# Aromatic and acidic contacts between an antibody Fv and a plant S-protein homolog

The chosen face of this target sets two chemical problems at once. Much of it is greasy and aromatic, which calls for well-fitted apolar side chains, yet lysine, arginine and histidine lie among those residues and call for charge or hydrogen bonding. A binder has to satisfy both without burying a polar group that has no partner.

The target is an S-protein homolog from Malvoideae, and the binder is an antibody Fv. Both the structures and the verdicts below were predicted by computation; none was measured. Antibody residues are numbered sequentially along each chain, not by an antibody scheme.

Target sequence: MLVGNHKFIGFTFLITFRLLSFSIRSSAFLDSIFPTVTVTLINEASHSVYLKCGFDEGGEYKGLQKMEPGDSITWSFVELIFPLRWCYVHIDEETYGAFWAFTVFLQCHDCKWIIRDDGAYHFNHFYDVWKKTRLFFQY

Starting design: VH: DVQLQESGPSLVKPSQTLSLTCSVTGDSSKDSAWSWIRKFPGNRLEYMGYVGYYGYYIYNPSLKSRISITRDTSKNQYYLDLNSVTTEDTATYYCANYALTYWGQGTLVTVSA VL: DIVLTQSPATLSVTPGNSVSLSCRASQSVDDDIHWYQQKSHESPRLLIKFANILQSGIPSRFSGSGSGTDFTLSINSVETEDFGMYFCQQEYGIPTTFGGGTKLEIK

Folding the sequences together gives this model.
């Protein structure tokens, strides 16, 4: 899935640039026309992890947050014009990186993620499976 | 459980638009994207594309300028339009959910003069 | 497009024997391979998802294995109801594609 998205990511970037040139937005107006996407991430690892996500509520939200086992975060945004949302997770010294917490290819409006000791998993509701995502290193 | 049924003409003339409807019944609350697949004579399957929530879509590039997949959520129906058909578009057409776990029974569409 | 080559094209087997069907991808598709059965006059039915996960309701005599480019569908002790066409599908690349199929027939 993620490897197949690199061409689409480039395409989405071009479309986003063009639409931003012509967009006039009000948060209240957009909420009345487009439904909300909700992303939930839960730490199901055996130990604390650190999470940082970028989303529309001011770009990078809150910086790096410590999540104890069982902790969760939930955030929402209006699904407008191919949004991309990223998170960075630090699980341990060998398991860390960024992932796309939302792309239109996930096809979810209540998108669920769990962090395990070995990585980040997205619930694929079409197949009823938890699918591990590739973590990108941020250098 | 979800039930799907294709409907539309079984015979279409070359250069015309093939138009099919997929009617969805049952509990479809877990599915937000719906696919069209066709099976040619000789058992070759081709994924045509899907339409998701808000009409977001991905089409097979081989069909890109000829295909349109749309939805009417008030009727729980999904539509396939394939423009400028030729005899090579003769196939059995299926609608399905995104994961292809629920399929319609299929409808044979013949393209001939 | 990612090409999936299924072999053999036809496989003749006596009920009770076990068989393996091959699907080879033209490039790595990780484990994003699904397997379908299609009997005469029926729609395809999902058997195996993500290379080795058995779909709910499918008999345990079906199993899948492989990763990367080489995948196998195995049927342990073939039953008469198992005859028909078998297709693999990759969901790794765009467009998603199917293999050409293997026909499983009675010997």
């Amino acid at each position: 899935m993620l490897v197949g998205n690199h061409k689409f990511i480039g395409f989405t970037f071009l479309i986003t640039f063009r639409l931003l040139s012509f967009s006039i937005r009000s948060s209240a107006f957009l909420d009345s026309i487009f439904p909300t996407v909700t992303v939930t991430l839960i730490n199901e690892a055996s130990h604390s992890v650190y999470l940082k996500c970028g989303f529309d509520e001011g770009g990078e939200y809150k910086g790096l947050q410590k999540m104890e086992p069982g902790d969760s975060i939930t955030w929402s945004f209006v699904e407008l014009i191919f949004p991309l949302r990223w998170c960075y997770v630090h699980i341990d010294e060998e398991t860390y990186g960024a992932f796309w917490a939302f792309t239109v290819f996930l096809q979810c409006h209540d998108c669920k993620w769990i962090i395990r000791d070995d990585g980040a998993y997205h619930f694929n509701h079409f197949y009823d499976v938890w699918k591990k995502t590739r973590l990108f290193f941020q250098y | 459980d979800v039930q799907l049924q294709e409907s539309g003409p079984s015979l279409v003339k070359p250069s015309q638009t093939l138009s099919l409807t997929c009617s969805v019944t049952g509990d479809s609350s877990k599915d937000s994207a719906w696919s069209w697949i066709r099976k040619f004579p000789g058992n070759r399957l081709e994924y045509m594309g899907y339409v998701g929530y808000y009409g977001y879509y991905i089409y097979n590039p081989s069909l890109k300028s000829r295909i349109s997949i749309t939805r009417d959520t008030s009727k729980n129906q999904y539509y396939l339009d394939l423009n400028s058909v030729t005899t090579e578009d003769t196939a059995t057409y299926y609608c399905a959910n995104y994961a292809l776990t629920y399929w319609g029974q299929g409808t044979l569409v013949t393209v001939s003069a | 497009d990612i090409v999936l080559t299924q072999s053999p094209a036809t496989l003749s087997v006596t009920p009770g024997n076990s068989v393996s069907l091959s699907c080879r991808a033209s490039q790595s598709v990780d484990d994003d391979i699904h397997w379908y059965q299609q009997k005469s006059h029926e729609s395809p039915r999902l058997l195996i998802k993500f290379a080795n996960i058995l779909q709910s309701g499918i008999p345990s005599r079906f199993s899948g294995s492989g990763s990367g480019t080489d995948f196998t569908l195995s049927i342990n002790s073939v039953e008469t109801e198992d005859f028909g066409m078998y297709f693999c599908q990759q969901e790794y690349g765009i467009p998603t594609t199917f293999g050409g199929g293997t026909k499983l027939e009675i010997k």

In the starting model, heavy-chain Y53, Y54, Y56 and I58 covered target residues including P35, F82, V104 and F105, while Y98 and A99 lay against F126. The light chain gathered around target Y127 through H34, K49, F50 and E91, and its D31 and D32 formed salt bridges with target K131. This was the first incumbent.

## Heavy-chain A33P

The A33P mutant was predicted to be about level with the incumbent, which stayed in place. A33, in CDR-H1, had made only slight contact with target Q107 and F126; P33 packed more fully against both. The pose also shifted, losing the backbone hydrogen bond from heavy-chain K30 to H125 and the side-chain hydrogen bond from S32 to the backbone of Q107. The added apolar contact may have been offset by those losses.

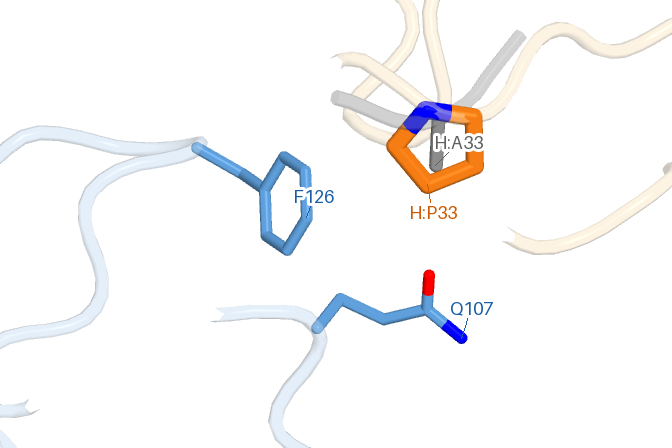
Heavy-chain A33P with target Q107 and F126; the old side chain is gray, the new one orange and the target's residues blue. Only one of the repeated predictions is pictured each time, with dashes for its possible hydrogen bonds; the text counts only contacts that most of the models share.

## Heavy-chain D31N

This substitution left the prediction essentially unchanged, so the incumbent was kept. Heavy-chain D31, also in CDR-H1, had only grazed target F126, and N31 had no lasting contact with the target. The hydrogen bond from S32 to the backbone of Q107 disappeared as the pose moved. Removing a charge probably cost little here because D31 had no charged partner.

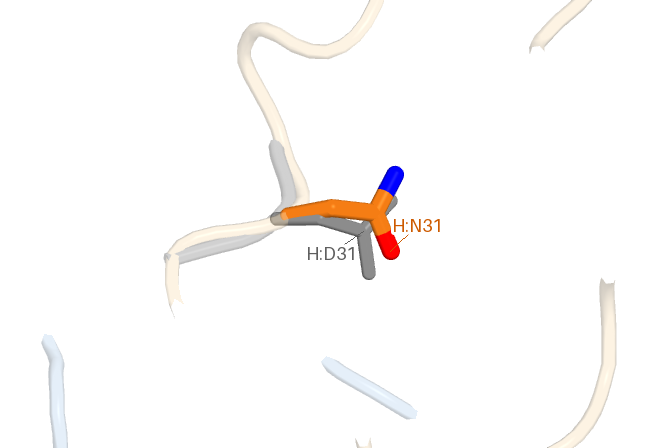
Heavy-chain D31N, with the old binder laid onto the new pose; no target residue is close enough to be drawn.

## Light-chain F50Y

The modelled interface deteriorated with F50Y, and the substitution was dropped. In CDR-L2, F50 had packed against target Y127, V129 and K131. For Y50, no reliable placement was predicted, so its new contacts cannot be read. The two side chains differ only by a hydroxyl, which suggests that added polarity was poorly accommodated in this largely apolar contact.

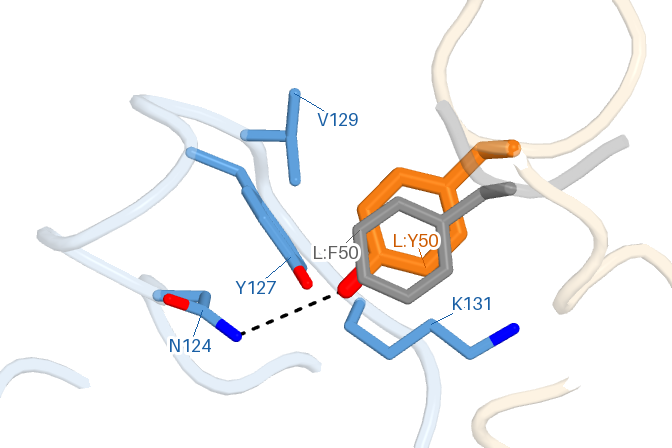
Light-chain F50Y with target N124, Y127, V129 and K131.

## Heavy-chain Y98K

The predicted effect of Y98K was positive, and this mutant became the incumbent. Y98, in CDR-H3, had packed on target F126, and K98 still did. Lysine's hydrocarbon stretch can plausibly cover an aromatic ring while its charged end stays in water.

The pose shifted as well. Heavy-chain Y53 gained a backbone hydrogen bond to Q107 and packing on C108 but left P35, G55 gained a backbone-to-backbone hydrogen bond with H6, and S32 lost its hydrogen bond to the backbone of Q107.

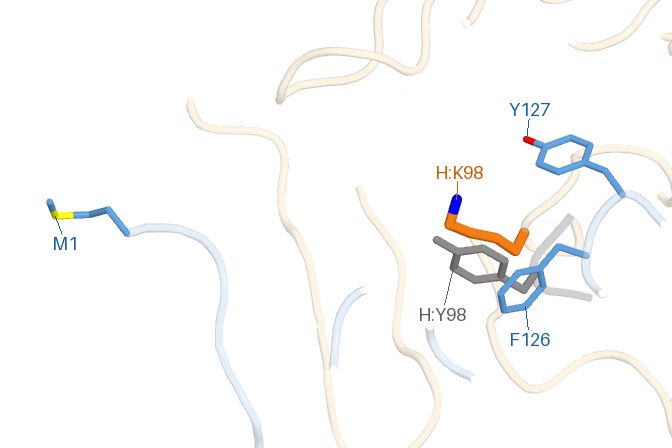
Heavy-chain Y98K with target M1, F126 and Y127.

## Heavy-chain Y54R and Y57H, light-chain K49R

Together these substitutions had a large negative predicted effect, and none was carried forward. In the incumbent, heavy-chain Y54 packed on target P35, V37, E79 and F102, and its side chain hydrogen-bonded to the backbone of C108. Y57 packed along V3, G4, N5 and H6, with a backbone-to-backbone hydrogen bond to G4. Light-chain K49 packed on Y127 and hydrogen-bonded to its backbone.

None of the replacements could be placed with confidence. Losing two aromatic tyrosines may have hurt, but the mutant cannot divide the blame.

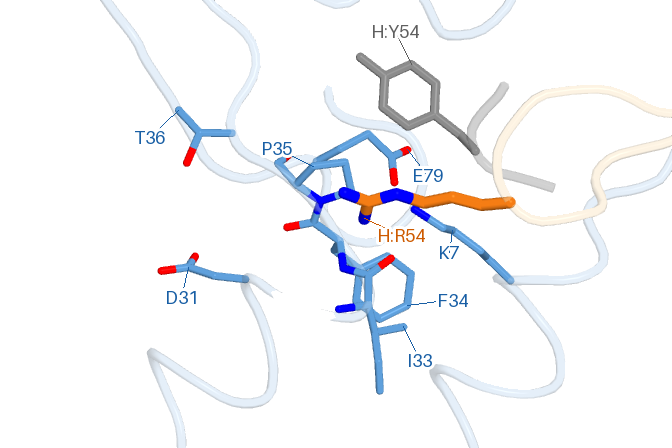
Heavy-chain Y54R laid onto the earlier design's pose, with target K7, D31, I33, F34, P35, T36 and E79.

## Heavy-chain Y54F, Y57L and K98S

This mutant was also predicted to be far worse, and the incumbent stood. Y54 and Y57 began with the contacts just described, and K98 packed on target F126. The model gave no dependable position for F54, L57 or S98. F54 would keep the ring but lack the hydroxyl needed for a side-chain hydrogen bond, while S98 would be too short to replace much of lysine's coverage. Either could have contributed.

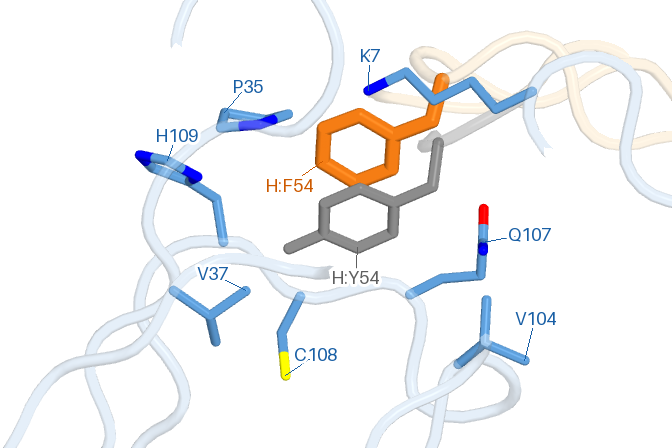
Heavy-chain Y54F laid onto the earlier design's pose, with target K7, P35, V37, V104, Q107, C108 and H109.

## Heavy-chain G55M and Y56V, light-chain F50W

The modelled interface deteriorated severely, so all three substitutions were discarded. G55 had paired with target H6 backbone to backbone; Y56 had packed on V3, V104, F105 and Q107; light-chain F50 had covered Y127, V129 and K131. Their replacements had no trustworthy pose. The changes in side-chain size, upward at G55 and F50 and downward at Y56, may have spoiled the fit, though their effects cannot be separated.

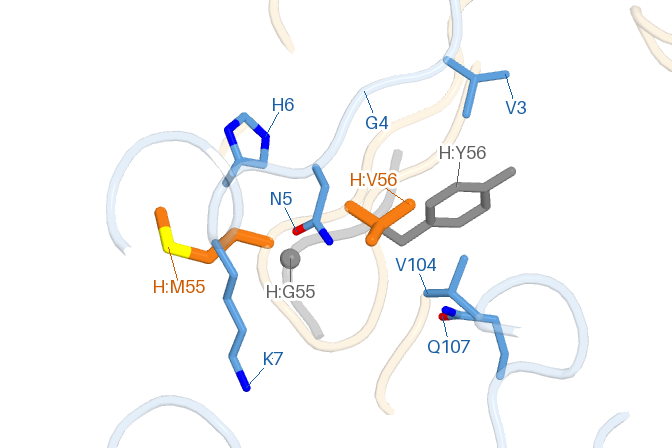
Heavy-chain Y56V and G55M laid onto the earlier design's pose, with target V3, G4, N5, H6, K7, V104 and Q107.

## Heavy-chain Y54K and A99W

The predicted effect of this pair was strongly negative, and the incumbent was retained. Y54 had its apolar neighbors and its hydrogen bond to the backbone of C108, while A99, in CDR-H3, packed on target F126 and Y127. Neither K54 nor W99 settled into a credible position. Lysine removes an aromatic ring and tryptophan adds much bulk, so either change could be at fault.

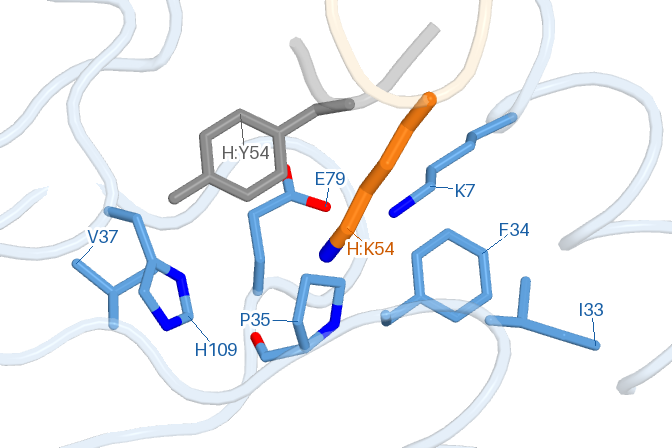
Heavy-chain Y54K laid onto the earlier design's pose, with target K7, I33, F34, P35, V37, E79 and H109.

## Heavy-chain Y59F, light-chain F50M and E91V

The prediction fell sharply for this mutant, which was set aside. Heavy-chain Y59 had touched target L2 through a backbone-to-backbone hydrogen bond. In the light chain, F50 packed on Y127, V129 and K131, and E91, in CDR-L3, both packed on and hydrogen-bonded to Y127. The new side chains could not be located reliably. Valine cannot make E91's side-chain hydrogen bond, and methionine lacks F50's ring; both are possible causes.

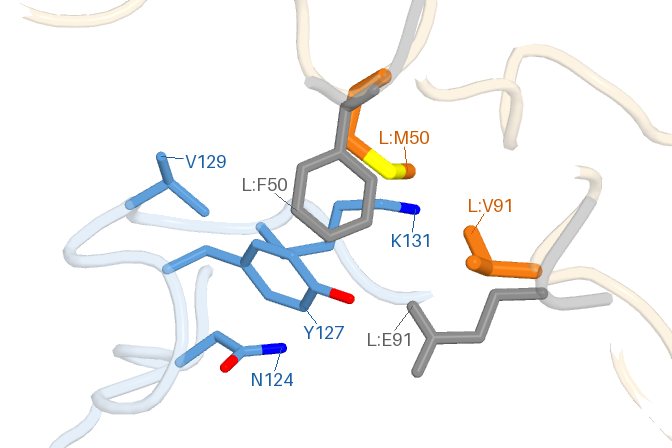
Light-chain F50M and E91V laid onto the earlier design's pose, with target N124, Y127, V129 and K131.

## Heavy-chain Y56F and T101I, light-chain K49F

The modelled interface improved with this trio, and all three substitutions entered the incumbent. F56 packed on target F82, V104 and F105, where Y56 had touched V3, V104, F105 and Q107. I101, in CDR-H3, packed on Y127, whereas T101 had made no stable contact. Light-chain F49 gave up lysine's hydrogen bond to the Y127 backbone but packed on both Y127 and V129; nearby, E91 lost its packing on Y127.

More apolar surface against apolar neighbors is a likely common thread, but the individual contributions are unknown.

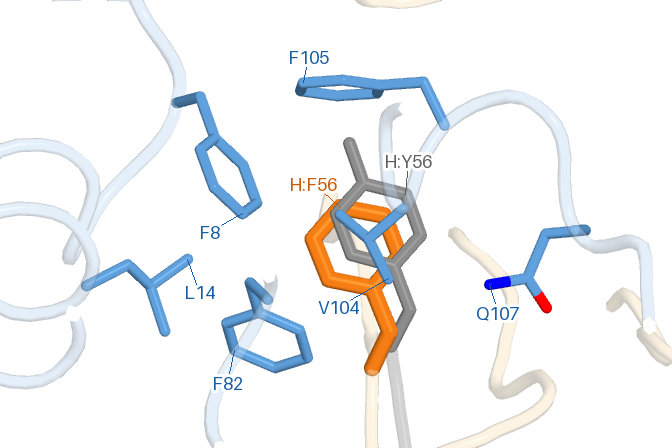
Heavy-chain Y56F, with the old binder laid onto the new pose, and target F8, L14, F82, V104, F105 and Q107.

## Heavy-chain G52L, light-chain D30F and D32Q

This combination was predicted to be far worse than the incumbent, which did not change. Heavy-chain G52 had made only marginal contact with target Q107. Light-chain D30 and D32, in CDR-L1, formed salt bridges with R134 and K131 respectively. No confident arrangement emerged for the replacements. Losing two acidic groups opposite basic residues is a plausible cause, although the bulkier L52 could also have contributed.

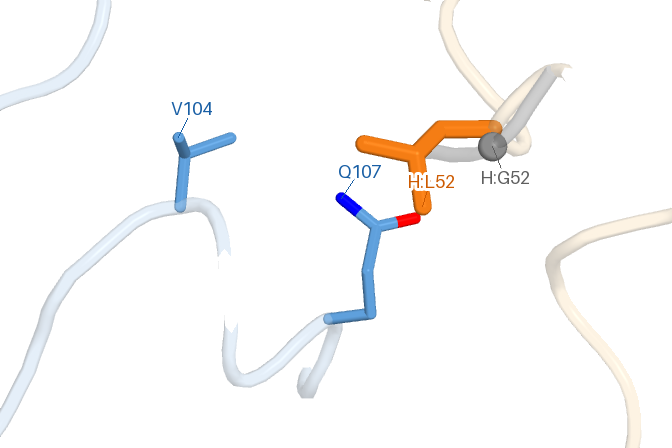
Heavy-chain G52L laid onto the earlier design's pose, with target V104 and Q107.

## Light-chain I94E

I94E made no appreciable difference to the prediction, and the incumbent kept isoleucine. I94, in CDR-L3, had packed on target F105; E94 packed on M1 instead, and heavy-chain P61 also gained contact with M1. The new contacts may have roughly compensated for the lost one.

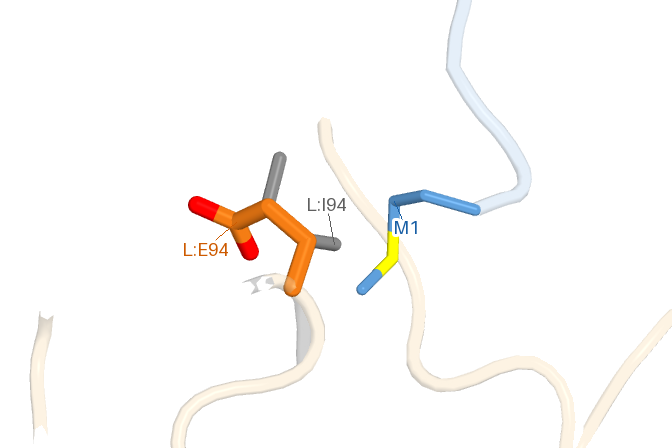
Light-chain I94E, with the old binder laid onto the new pose, and target M1.

## Light-chain D31L and F50V

The two substitutions together carried a large predicted penalty and were rejected. D31 had formed a salt bridge with target K131, and F50 had packed on Y127, V129 and K131. Neither L31 nor V50 had a dependable pose. Leucine cannot pair with lysine's charge, and valine offers less surface than phenylalanine, but the pair does not show which loss mattered more.

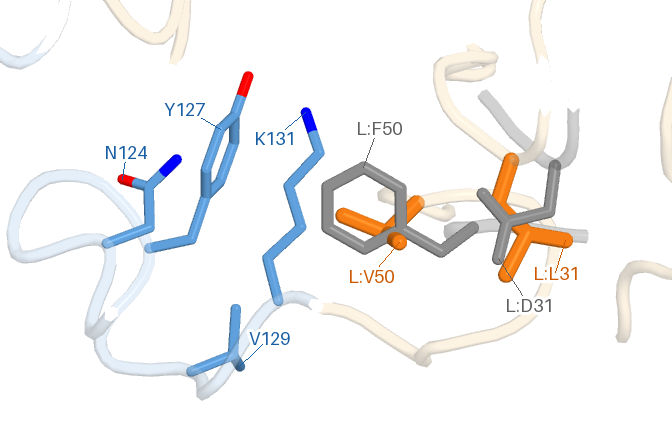
Light-chain F50V and D31L with target N124, Y127, V129 and K131.

## Light-chain F49Q

Alone, F49Q made the modelled interface far worse, and F49 was kept. The phenylalanine had packed on target Y127 and V129; Q49 had no believable placement. Glutamine has no aromatic ring and brings a polar amide, a poor exchange for this apolar contact.

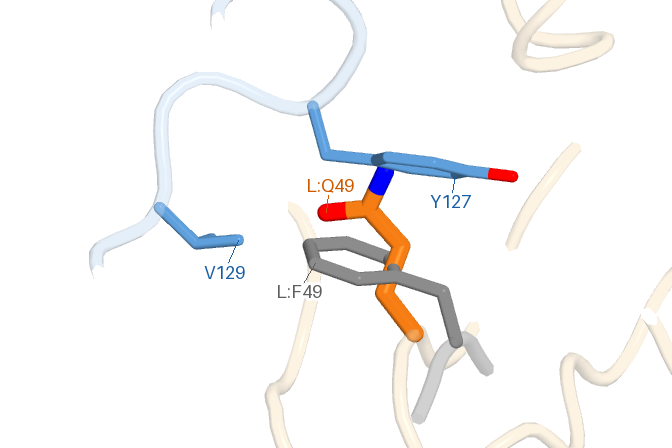
Light-chain F49Q with target Y127 and V129.

## Heavy-chain G52S, light-chain D31T

The predicted effect was again heavily negative, and the incumbent held. Heavy-chain S52 made the same slight contact with target Q107 as G52. Light-chain T31, however, only brushed K131, where D31 had formed a salt bridge. Elsewhere in the heavy chain, A33 lost F126, Y53 lost its backbone hydrogen bond to Q107, and Y54 lost V37.

The missing negative charge at light-chain 31 is the more visible local change, though G52S cannot be cleared.

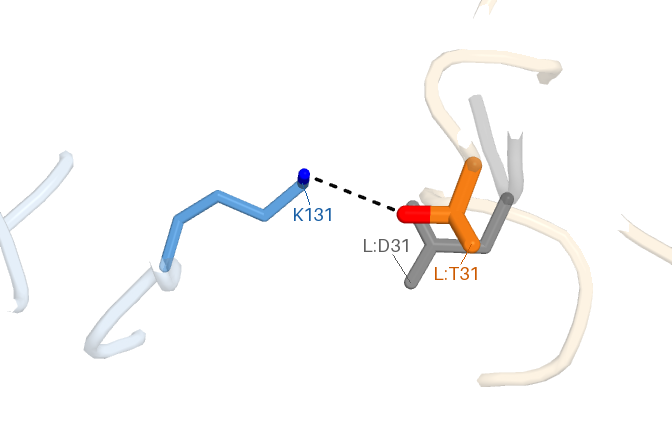
Light-chain D31T with target K131.

## Heavy-chain Y53I and G55D

The predicted effect was positive, and both substitutions were adopted. I53 kept the contacts of Y53: packing on target Q107, C108 and H109, and a backbone hydrogen bond to Q107. Neither G55 nor D55 had a lasting contact with the target. The contacts therefore do not explain the gain, nor do they show which substitution supplied it.

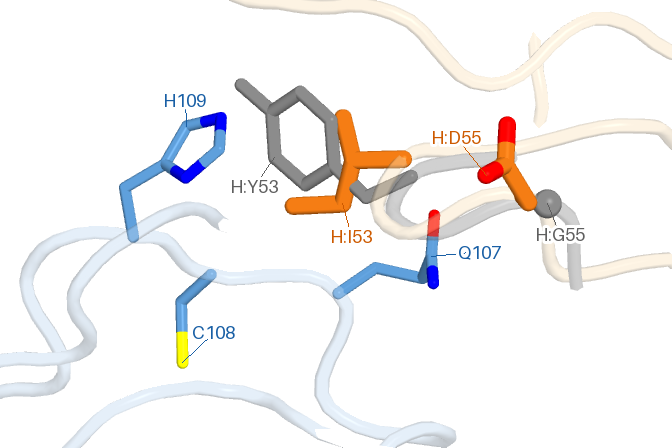
Heavy-chain Y53I and G55D with target Q107, C108 and H109.

## The final design

This last mutant was the best of the run, and its modelled interface was far better than that of the starting design. It carried heavy-chain Y53I, G55D, Y56F, Y98K and T101I, and light-chain K49F.

Final design: VH: DVQLQESGPSLVKPSQTLSLTCSVTGDSSKDSAWSWIRKFPGNRLEYMGYVGIYDFYIYNPSLKSRISITRDTSKNQYYLDLNSVTTEDTATYYCANKALIYWGQGTLVTVSA VL: DIVLTQSPATLSVTPGNSVSLSCRASQSVDDDIHWYQQKSHESPRLLIFFANILQSGIPSRFSGSGSGTDFTLSINSVETEDFGMYFCQQEYGIPTTFGGGTKLEIK

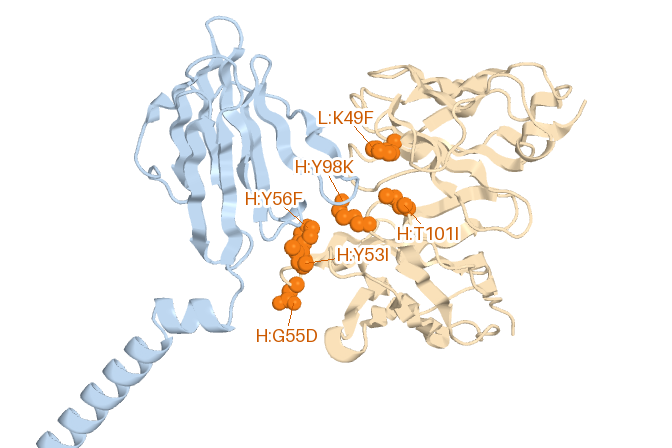
The whole final complex, with the target pale blue, the binder pale orange and the side chains that differ from the start shown as orange spheres.

## What this target wants from a binder

The predictions favor an aromatic, apolar patch in the light chain facing target Y127 and V129. Phenylalanine suited position 49, where glutamine alone was strongly unfavorable. Phenylalanine is also the safest choice at position 50: tyrosine alone was worse, and tryptophan, methionine and valine each appeared only in failed combinations.

Beside that patch, the predictions favor acidic side chains at light-chain 30, 31 and 32, facing target R134 and K131. Every mutant that removed one of these charges did much worse, but always with other substitutions present. E91, which hydrogen-bonded to Y127, merits the same cautious protection.

In the heavy chain, Y54 is best left as tyrosine. It combined broad packing with hydrogen bonds to C108 and H109 in the final model, and arginine, phenylalanine and lysine all failed there, though never alone. Position 56 appears to want an aromatic residue against F82, V104 and F105, and lysine at 98 works well over F126. Isoleucine at 53 and aspartate at 55 are reasonable choices, but their separate value is unresolved.

What to avoid is polarity in the light-chain aromatic patch, loss of its neighboring acids, and added bulk at A99, the last a tentative warning from one combined mutant. Heavy-chain 31 and 33 and light-chain 94 tolerated the single substitutions tried, so they look like less decisive positions.